Engineer: The target is the arginine repressor from a Chloroflexota bacterium.

Target sequence: MKQKRQLAILNLVSFKRIQTQQELSEELANLGLETTQATVSRDIQELGLIRNKAGYKLVLFNDYITAVETVQFLTVVRTAVGCANLVARAIDERELPGVVGTLAGDDTIIVVHPDPDSAAAFHHFLNV

Starting minibinder: SYREQMKEVAEIAKEIGEKDPKGLSELIKRVAKAVERMKESGEASPEDIEYLTYALELLEEIAQ

Here is the predicted structure of the unmutated complex.
């Protein structure tokens, strides 16, 4: 339940400008994932979401990401040289649902997912 | 094809793992644990388990 809910939150904030916890809760309810505001608040904190003028967003040092390619259960993330470990650590520290683990070089990260839907959601979430 | 795309990813993983064998070992452990959880949960499709197992086998070959 928690992993499914948190993945839904990540997808919602990727596709929609969601500015309040109430809006997020309403969107989750529309997906059949009813929950309390207290639970949504904890999810926002655990996922590391930040609210700005564009709504709730996940920040993974996205300005350093130059390309994303998904192959089934795997995502290849290209970064600025020397930034792959920084980005990979941000991914790992958030314990994102749908991410099994990462392997980072100098400018490339391999991300392993438990299924193709998780990989597609992650790819979309990186907004590249 | 799917297998050709996986070989390309495996080559990237090999290059990274040569410079960071501990990081590769950690990824292998996490993937193996995920496969076991999928088998135990009964919620994952046999196809998803098979594909992630194949990924695990490729990573293990790279680490030899």
């Amino acid at each position: 339940m928690k992993q499914k809910r948190q993945l839904a939150i990540l997808n919602l904030v990727s596709f929609k400008r969601i500015q309040t916890q109430q809006e997020l809760s309403e969107e989750l309810a529309n997906l059949g994932l009813e929950t309390t505001q207290a639970t949504v608040s904890r999810d926002i904190q655990e996922l590391g979401l930040i609210r700005n003028k564009a709504g709730y967003k996940l920040v993974l040092f996205n300005d350093y990401i130059t390309a994303v390619e998904t192959v089934q259960f795997l995502t290849v993330v290209r970064t600025a040289v020397g930034c792959a470990n920084l980005v990979a650590r941000a991914i790992d520290e958030r314990e994102l649902p749908g991410v099994v683990g990462t392997l980072a070089g100098d400018d490339t990260i391999i991300v392993v997912h438990p299924d193709p839907d998780s990989a597609a959601a992650f790819h979309h979430f990186l907004n590249v | 094809s799917y297998r050709e795309q996986m070989k390309e990813v495996a080559e990237i993983a090999k290059e990274i793992g040569e410079k960071d064998p501990k990081g590769l070992s950690e990824l292998i452990k996490r993937v193996a644990k995920a496969v076991e959880r999928m088998k135990e949960s009964g919620e994952a499709s046999p196809e998803d388990i098979e594909y992630l197992t194949y990924a695990l086998e490729l990573l293990e070959e790279i680490a030899q």

Analyst: Every structure and binding outcome here comes from prediction, not measurement.

Engineer: Binder Ile12 rests against target Ile110, while Asp48 grazes target Pro114, Asp115 and Pro116. Would p.Ile12Asn + p.Asp48Phe be worth keeping?

Analyst: No, predicted binding declines sharply. Phe48 lies against target Asp115 and Pro116, but Asn12 only skims target Val76, Arg78 and Ile110. Losing hydrophobic cover there may outweigh anything the ring adds.

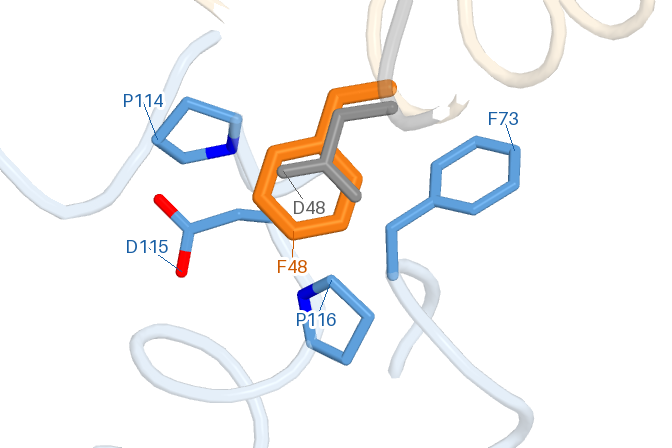
The p.Asp48Phe swap beside target Phe73, Asp115 and Pro116, with the old side chain gray, the new one orange and target residues blue. Each close-up shows one of several predicted models, with close polar atoms joined by dashes; the text counts only contacts that most of the models share.

Engineer: Besides those contacts of binder Ile12 and Asp48, Leu24 meets target Leu103 and Leu52 meets target Pro114. Would p.Ile12Asn + p.Leu24Phe + p.Asp48Leu + p.Leu52Phe bind better or worse than the start?

Analyst: Far worse in the prediction, with no reliable placement. Asn12 is again a suspect, though the larger rings could also crowd the interface.

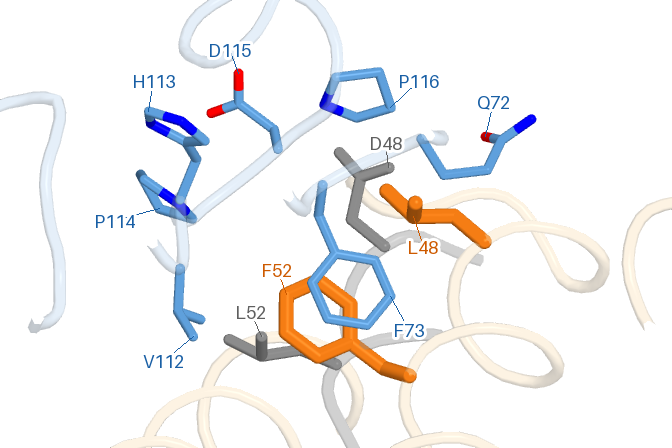
The p.Leu52Phe + p.Asp48Leu swaps near target Phe73, Pro114 and Asp115.

Engineer: Binder Tyr2 touches target Gln72, and Ile16 covers target Leu103, Ala104 and Gly105. What is the net effect of p.Tyr2Ser + p.Ile16Val?

Analyst: Essentially none on predicted binding, so the start stays. Ser2 only brushes the target, while Val16 contacts target Leu103, Ala104 and Thr108. Binder Met6 and Val9 pick up target Val71, perhaps offsetting packing lost elsewhere.

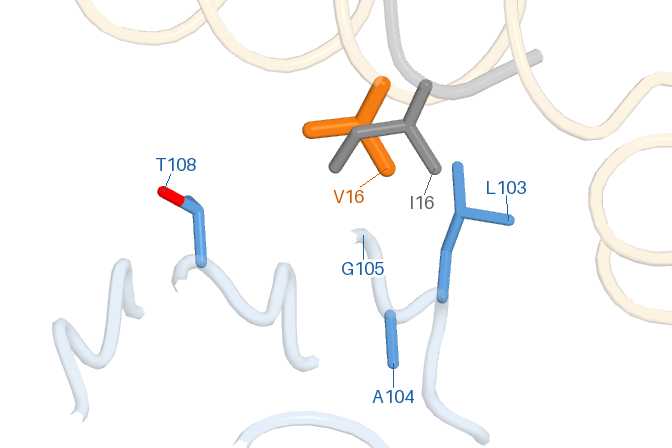
The p.Ile16Val swap with target Leu103, Ala104, Gly105 and Thr108.

Engineer: Binder Ala13 hardly reaches target Leu103 and Ile110, and Arg30 leans on target Val100. If built, would p.Ala13Gln + p.Arg30Leu beat the start?

Analyst: Probably not; it is expected to fall far short. No dependable pose emerges, so contacts cannot explain the loss. Burying a polar amide beside hydrophobic residues may be costly.

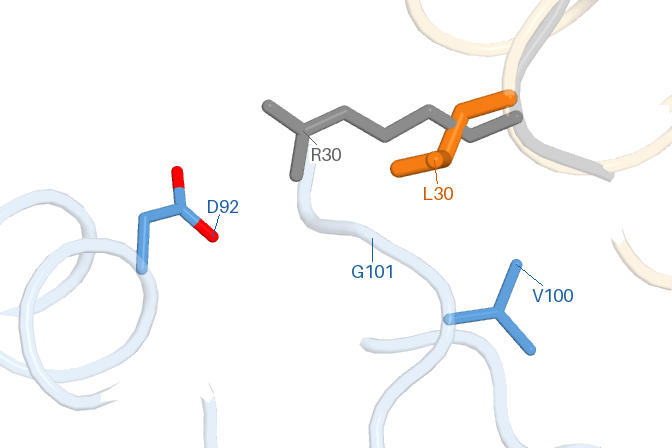
The p.Arg30Leu swap, overlaid on the earlier pose, near target Asp92, Val100 and Gly101.

Engineer: Characterise p.Ala13Phe + p.Ile16Asn + p.Lys19His + p.Val31Asp. Binder Ala13 and Ile16 border target Leu103, Lys19 has no steady partner, and Val31 meets target Val112.

Analyst: Severely impaired binding is predicted, without a trustworthy pose. Asn16 and Asp31 plausibly put water-loving groups where hydrophobic packing was.

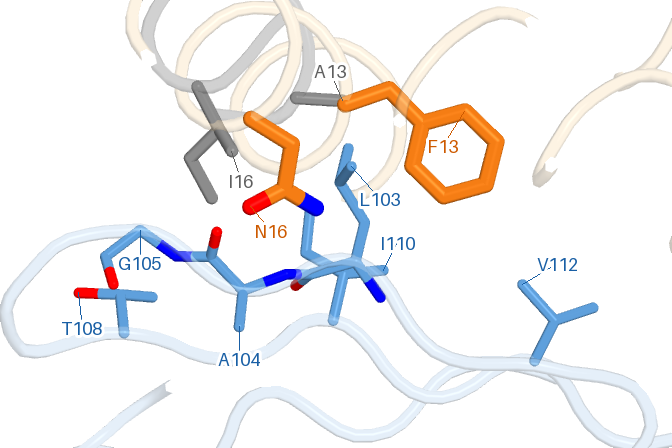
The p.Ile16Asn + p.Ala13Phe swaps, overlaid on the earlier pose, near target Leu103 and Ile110.

Engineer: Binder Leu27 spans target Gly101, Thr102, Leu103 and Val112, and Met38 grazes target Pro114. Does p.Leu27Asn + p.Met38Thr make the binder less sticky?

Analyst: Yes, much less sticky as modelled, and its placement is uncertain. I suspect Asn27, since an amide is a poor substitute for leucine across those strands.

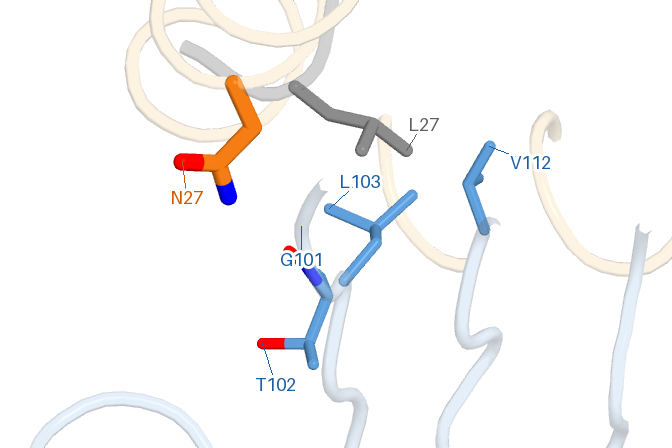
The p.Leu27Asn swap, overlaid on the earlier pose, with target Gly101, Thr102, Leu103 and Val112.

Engineer: In the binder's first helix, Tyr2 contacts target Gln72 and Gln5 contacts target Val71. Is p.Tyr2Pro + p.Gln5Tyr worth adopting?

Analyst: Yes, predicted binding improves, making this the best design so far. Pro2 retains target Gln72. Tyr5 lies against target Glu69, Val71 and Leu74 and hydrogen-bonds to that glutamate's backbone, while binder Met6 gains target Phe73. The ring's broader coverage probably helps, and proline is often tolerated at a helix's start.

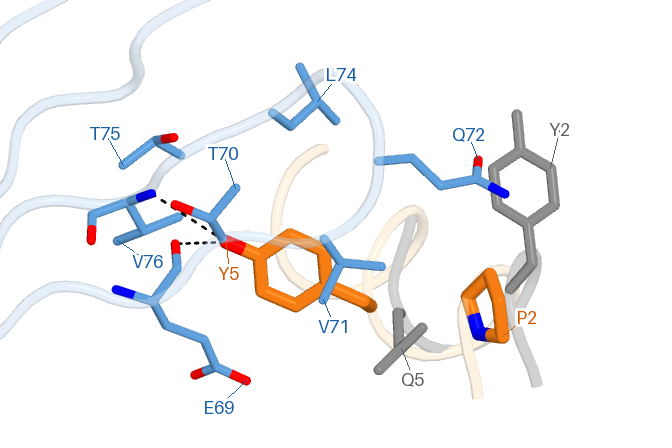
The p.Gln5Tyr + p.Tyr2Pro swaps beside target Glu69, Val71, Gln72 and Leu74.

Engineer: Binder Ile12 now covers target Val76 and Ile110, Leu24 meets target Leu103, Arg30 meets target Val100, and Glu43 lacks a steady contact. Does p.Ile12Ser + p.Leu24Gly + p.Arg30Gln + p.Glu43Gln bind better or worse?

Analyst: Much worse, by prediction, with no convincing pose. Ser12 and Gly24 likely strip away hydrophobic surface, and glycine may loosen the second helix.

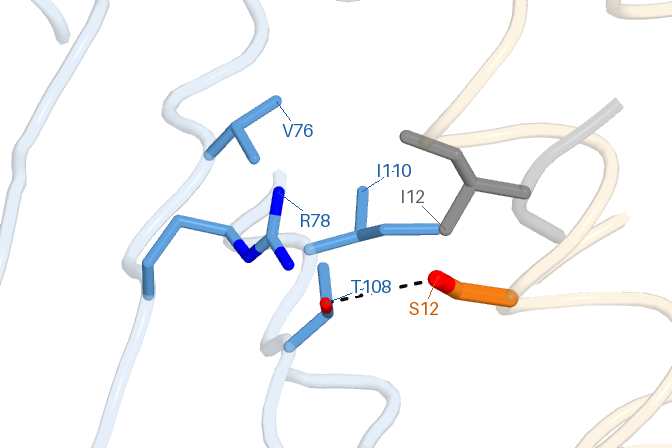
The p.Ile12Ser swap near target Val76, Arg78, Thr108 and Ile110.

Engineer: What is the net effect of p.Ala13Met + p.Lys19Gln + p.Asp20Asn + p.Tyr51Asn? Binder Ala13 skims target Leu103 and Ile110, Lys19 has no steady partner, Asp20 brushes target Ala104, and Tyr51 rests on target Phe73.

Analyst: A net gain in predicted binding, so all four carry forward. Met13 reaches target Leu74 and Ile110, and Asn20, in a loop, hydrogen-bonds to the backbone of target Ala104. Gln19 grazes target Gly105 and Asp106, while Asn51 keeps target Phe73. Fuller packing and the hydrogen bond may both contribute, but no swap is isolated.

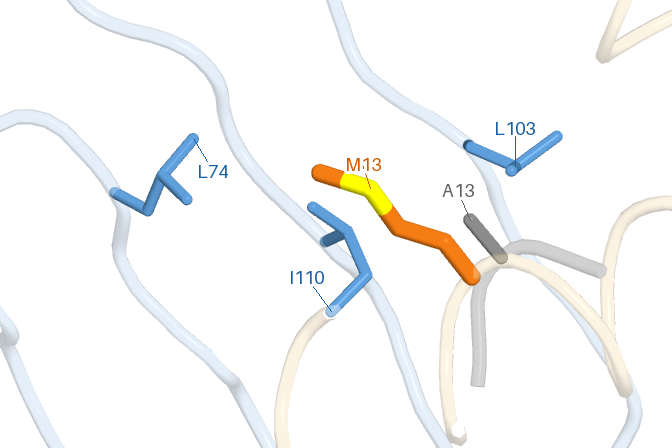
The p.Ala13Met swap with target Leu74, Leu103 and Ile110.

Engineer: Binder Val9 and Met13 share target Leu74, Met13 also touches target Ile110, and binder Asn51 and Leu52 share target Phe73. Would p.Val9Gln + p.Met13Asp + p.Asn51Leu + p.Leu52Phe beat the best design so far?

Analyst: Probably not; predicted binding falls far short, and the pose is unresolved. An amide and a charge facing that hydrophobic patch are the likeliest causes.

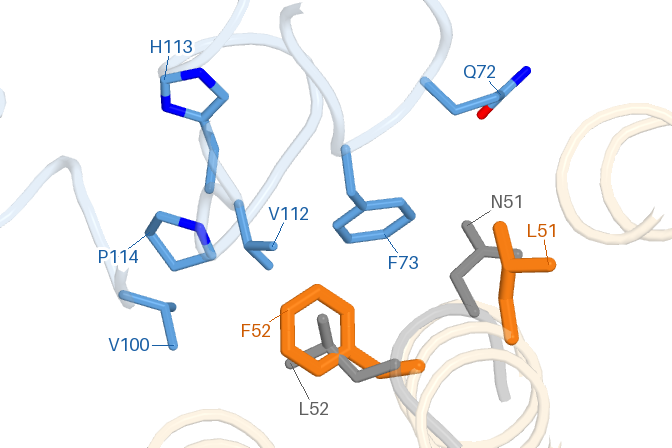
The p.Leu52Phe + p.Asn51Leu swaps near target Phe73, Val112 and Pro114.

Engineer: Binder Ile16 touches target Leu103 through Gly105 and Thr108; Leu27 covers target Gly101 through Leu103 and Val112. How would you characterise p.Ile16Met + p.Leu27Met?

Analyst: Impaired binding, as computed. Both methionines keep those contacts and Met16 adds target Ile109 and Ile110, though binder Ile12 loses target Val76. The contacts hardly explain the decline; ordering two flexible side chains may carry a cost.

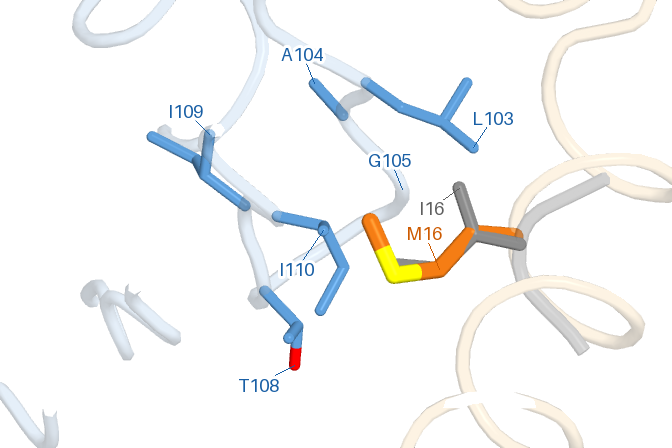
The p.Ile16Met swap among target Leu103, Thr108, Ile109 and Ile110.

Engineer: Binder Val9 sits on target Leu74, and Asn20 bonds to target Ala104. Is the p.Val9Ile + p.Asn20Leu mutant less sticky?

Analyst: Yes, it is predicted to be. Ile9 adds target Val76 and Ile110, but binder Ile12 loses target Val76 and Met13 loses target Leu74. Leu20 only grazes the target, and its side chain cannot hydrogen-bond. Either that or the shifted packing could be responsible.

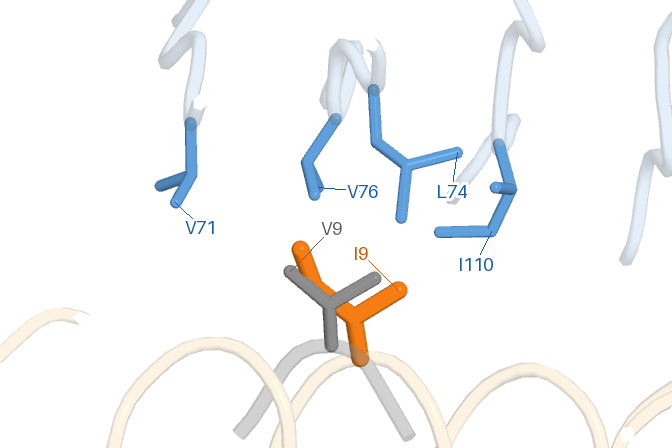
The p.Val9Ile swap with target Val71, Leu74, Val76 and Ile110.

Engineer: Binder Ile16 and Leu27 share target Leu103, Arg30 meets target Val100, and Leu52 meets target Phe73. Would p.Ile16Leu + p.Leu27Ile + p.Arg30Ile + p.Leu52Phe be worth keeping?

Analyst: No, modelled binding drops steeply. Leu16 reaches target Ile109 and Ile110, and Phe52 spreads onto target Val100 and Val112 through Pro114. However, Ile27 loses target Val112, and binder Ala34 loses target Val100, which Ile30 retains. The ring and beta-branched isoleucines may disturb how the second helix sits.

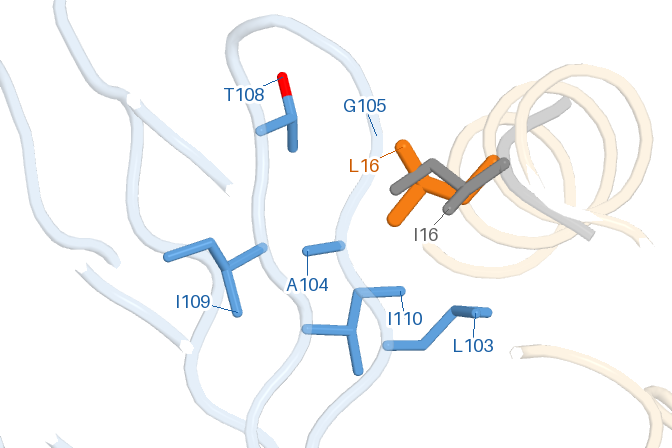
The p.Ile16Leu swap near target Leu103, Thr108, Ile109 and Ile110.

Engineer: Binder Glu8 has no lasting target contact, and Asn51 touches target Phe73. Would p.Glu8Gly + p.Asn51Phe bind better or worse?

Analyst: Worse, by prediction, although Phe51 adds target Gln72 and Gly8 stays out of contact. The contacts offer no explanation; glycine might destabilise the first helix.

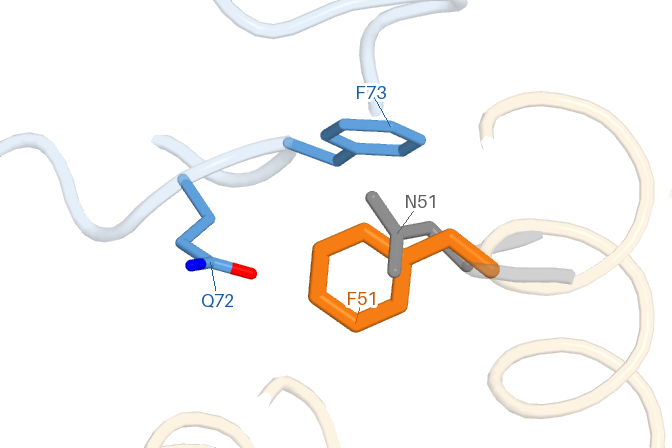
The p.Asn51Phe swap beside target Gln72 and Phe73.

Engineer: Binder Tyr5 currently rests on target Val71, and Asn51 on target Phe73. What does p.Tyr5Val + p.Asn51Ile do overall?

Analyst: It gives a net loss in predicted binding. Both contacts persist, Ile51 adds target Pro116, and binder Arg30 forms a salt bridge with target Asp92. Yet binder Val9 shifts from target Leu74 to Val76, which binder Ile12 loses. The smaller Val5 may let the first helix settle less favorably.

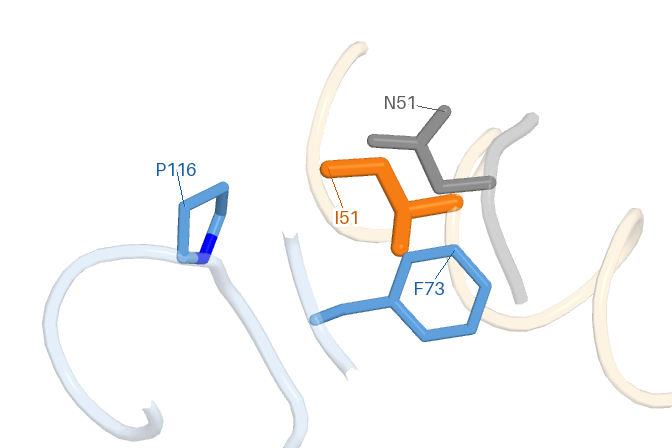
The p.Asn51Ile swap with target Phe73 and Pro116.

Engineer: Binder Ile16 covers target Leu103 through Gly105 and Thr108, and Asp48 lies against target Asp115. If built, would p.Ile16Leu + p.Asp48Asn beat the best design so far?

Analyst: Most likely, yes; predicted binding improves, and both swaps stay. Leu16 trades target Ala104 and Gly105 for Ile109 and Ile110, while binder Gln19 gains target Gly105 and Asn20 gains target Leu103. Asn48 still touches target Asp115, now without pairing two negative charges. Relieved repulsion and repacking may both help.

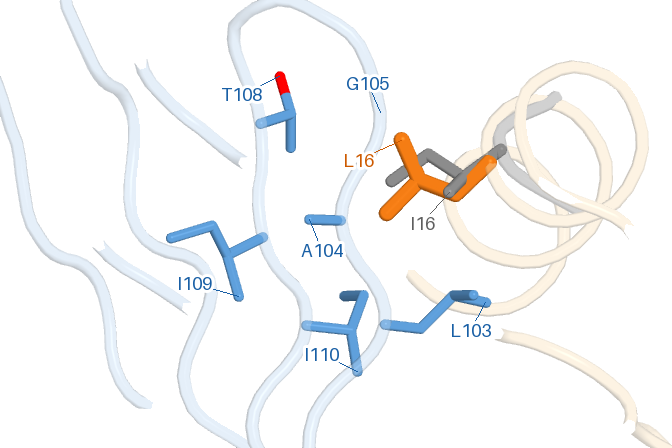
The p.Ile16Leu swap with target Leu103, Ala104, Gly105, Ile109 and Ile110.

Engineer: Which design is best overall?

Analyst: That one, predicted to bind far better than the start. It carries p.Tyr2Pro + p.Gln5Tyr + p.Ala13Met + p.Ile16Leu + p.Lys19Gln + p.Asp20Asn + p.Asp48Asn + p.Tyr51Asn.

Final sequence: SPREYMKEVAEIMKELGEQNPKGLSELIKRVAKAVERMKESGEASPENIENLTYALELLEEIAQ

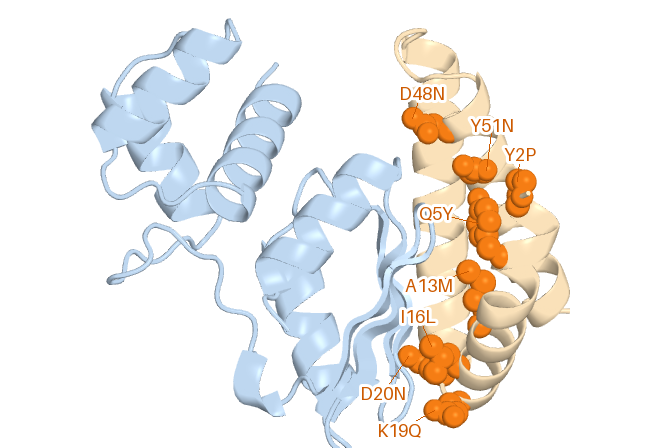
The final complex, with the target pale blue, the binder pale orange and side chains that differ from the start as orange spheres.

Engineer: What does this target want from a binder?

Analyst: The predictions favor hydrophobic cover over its strands. Binder Tyr5, Met6, Val9, Ile12, Met13 and Leu16 run across target Val71, Leu74, Val76, Leu103 and Ile110. Binder Leu24 and Leu27 extend that cover over target Leu103 and Val112, with Arg30 and Ala34 on target Val100, and Leu52 on target Phe73.

At the edges, they favor neutral amides: binder Gln19 and Asn20 bond to the backbones of target Asp106 and Ala104, and binder Asn48 sits beside acidic target Asp115.

They disfavor polar replacements at binder positions 9, 12, 16 and 27, glycine within helices, and bulk added merely for contact: every mutant with Phe52 fares far worse. Since the swaps always come in groups, each preference for a single position remains an inference.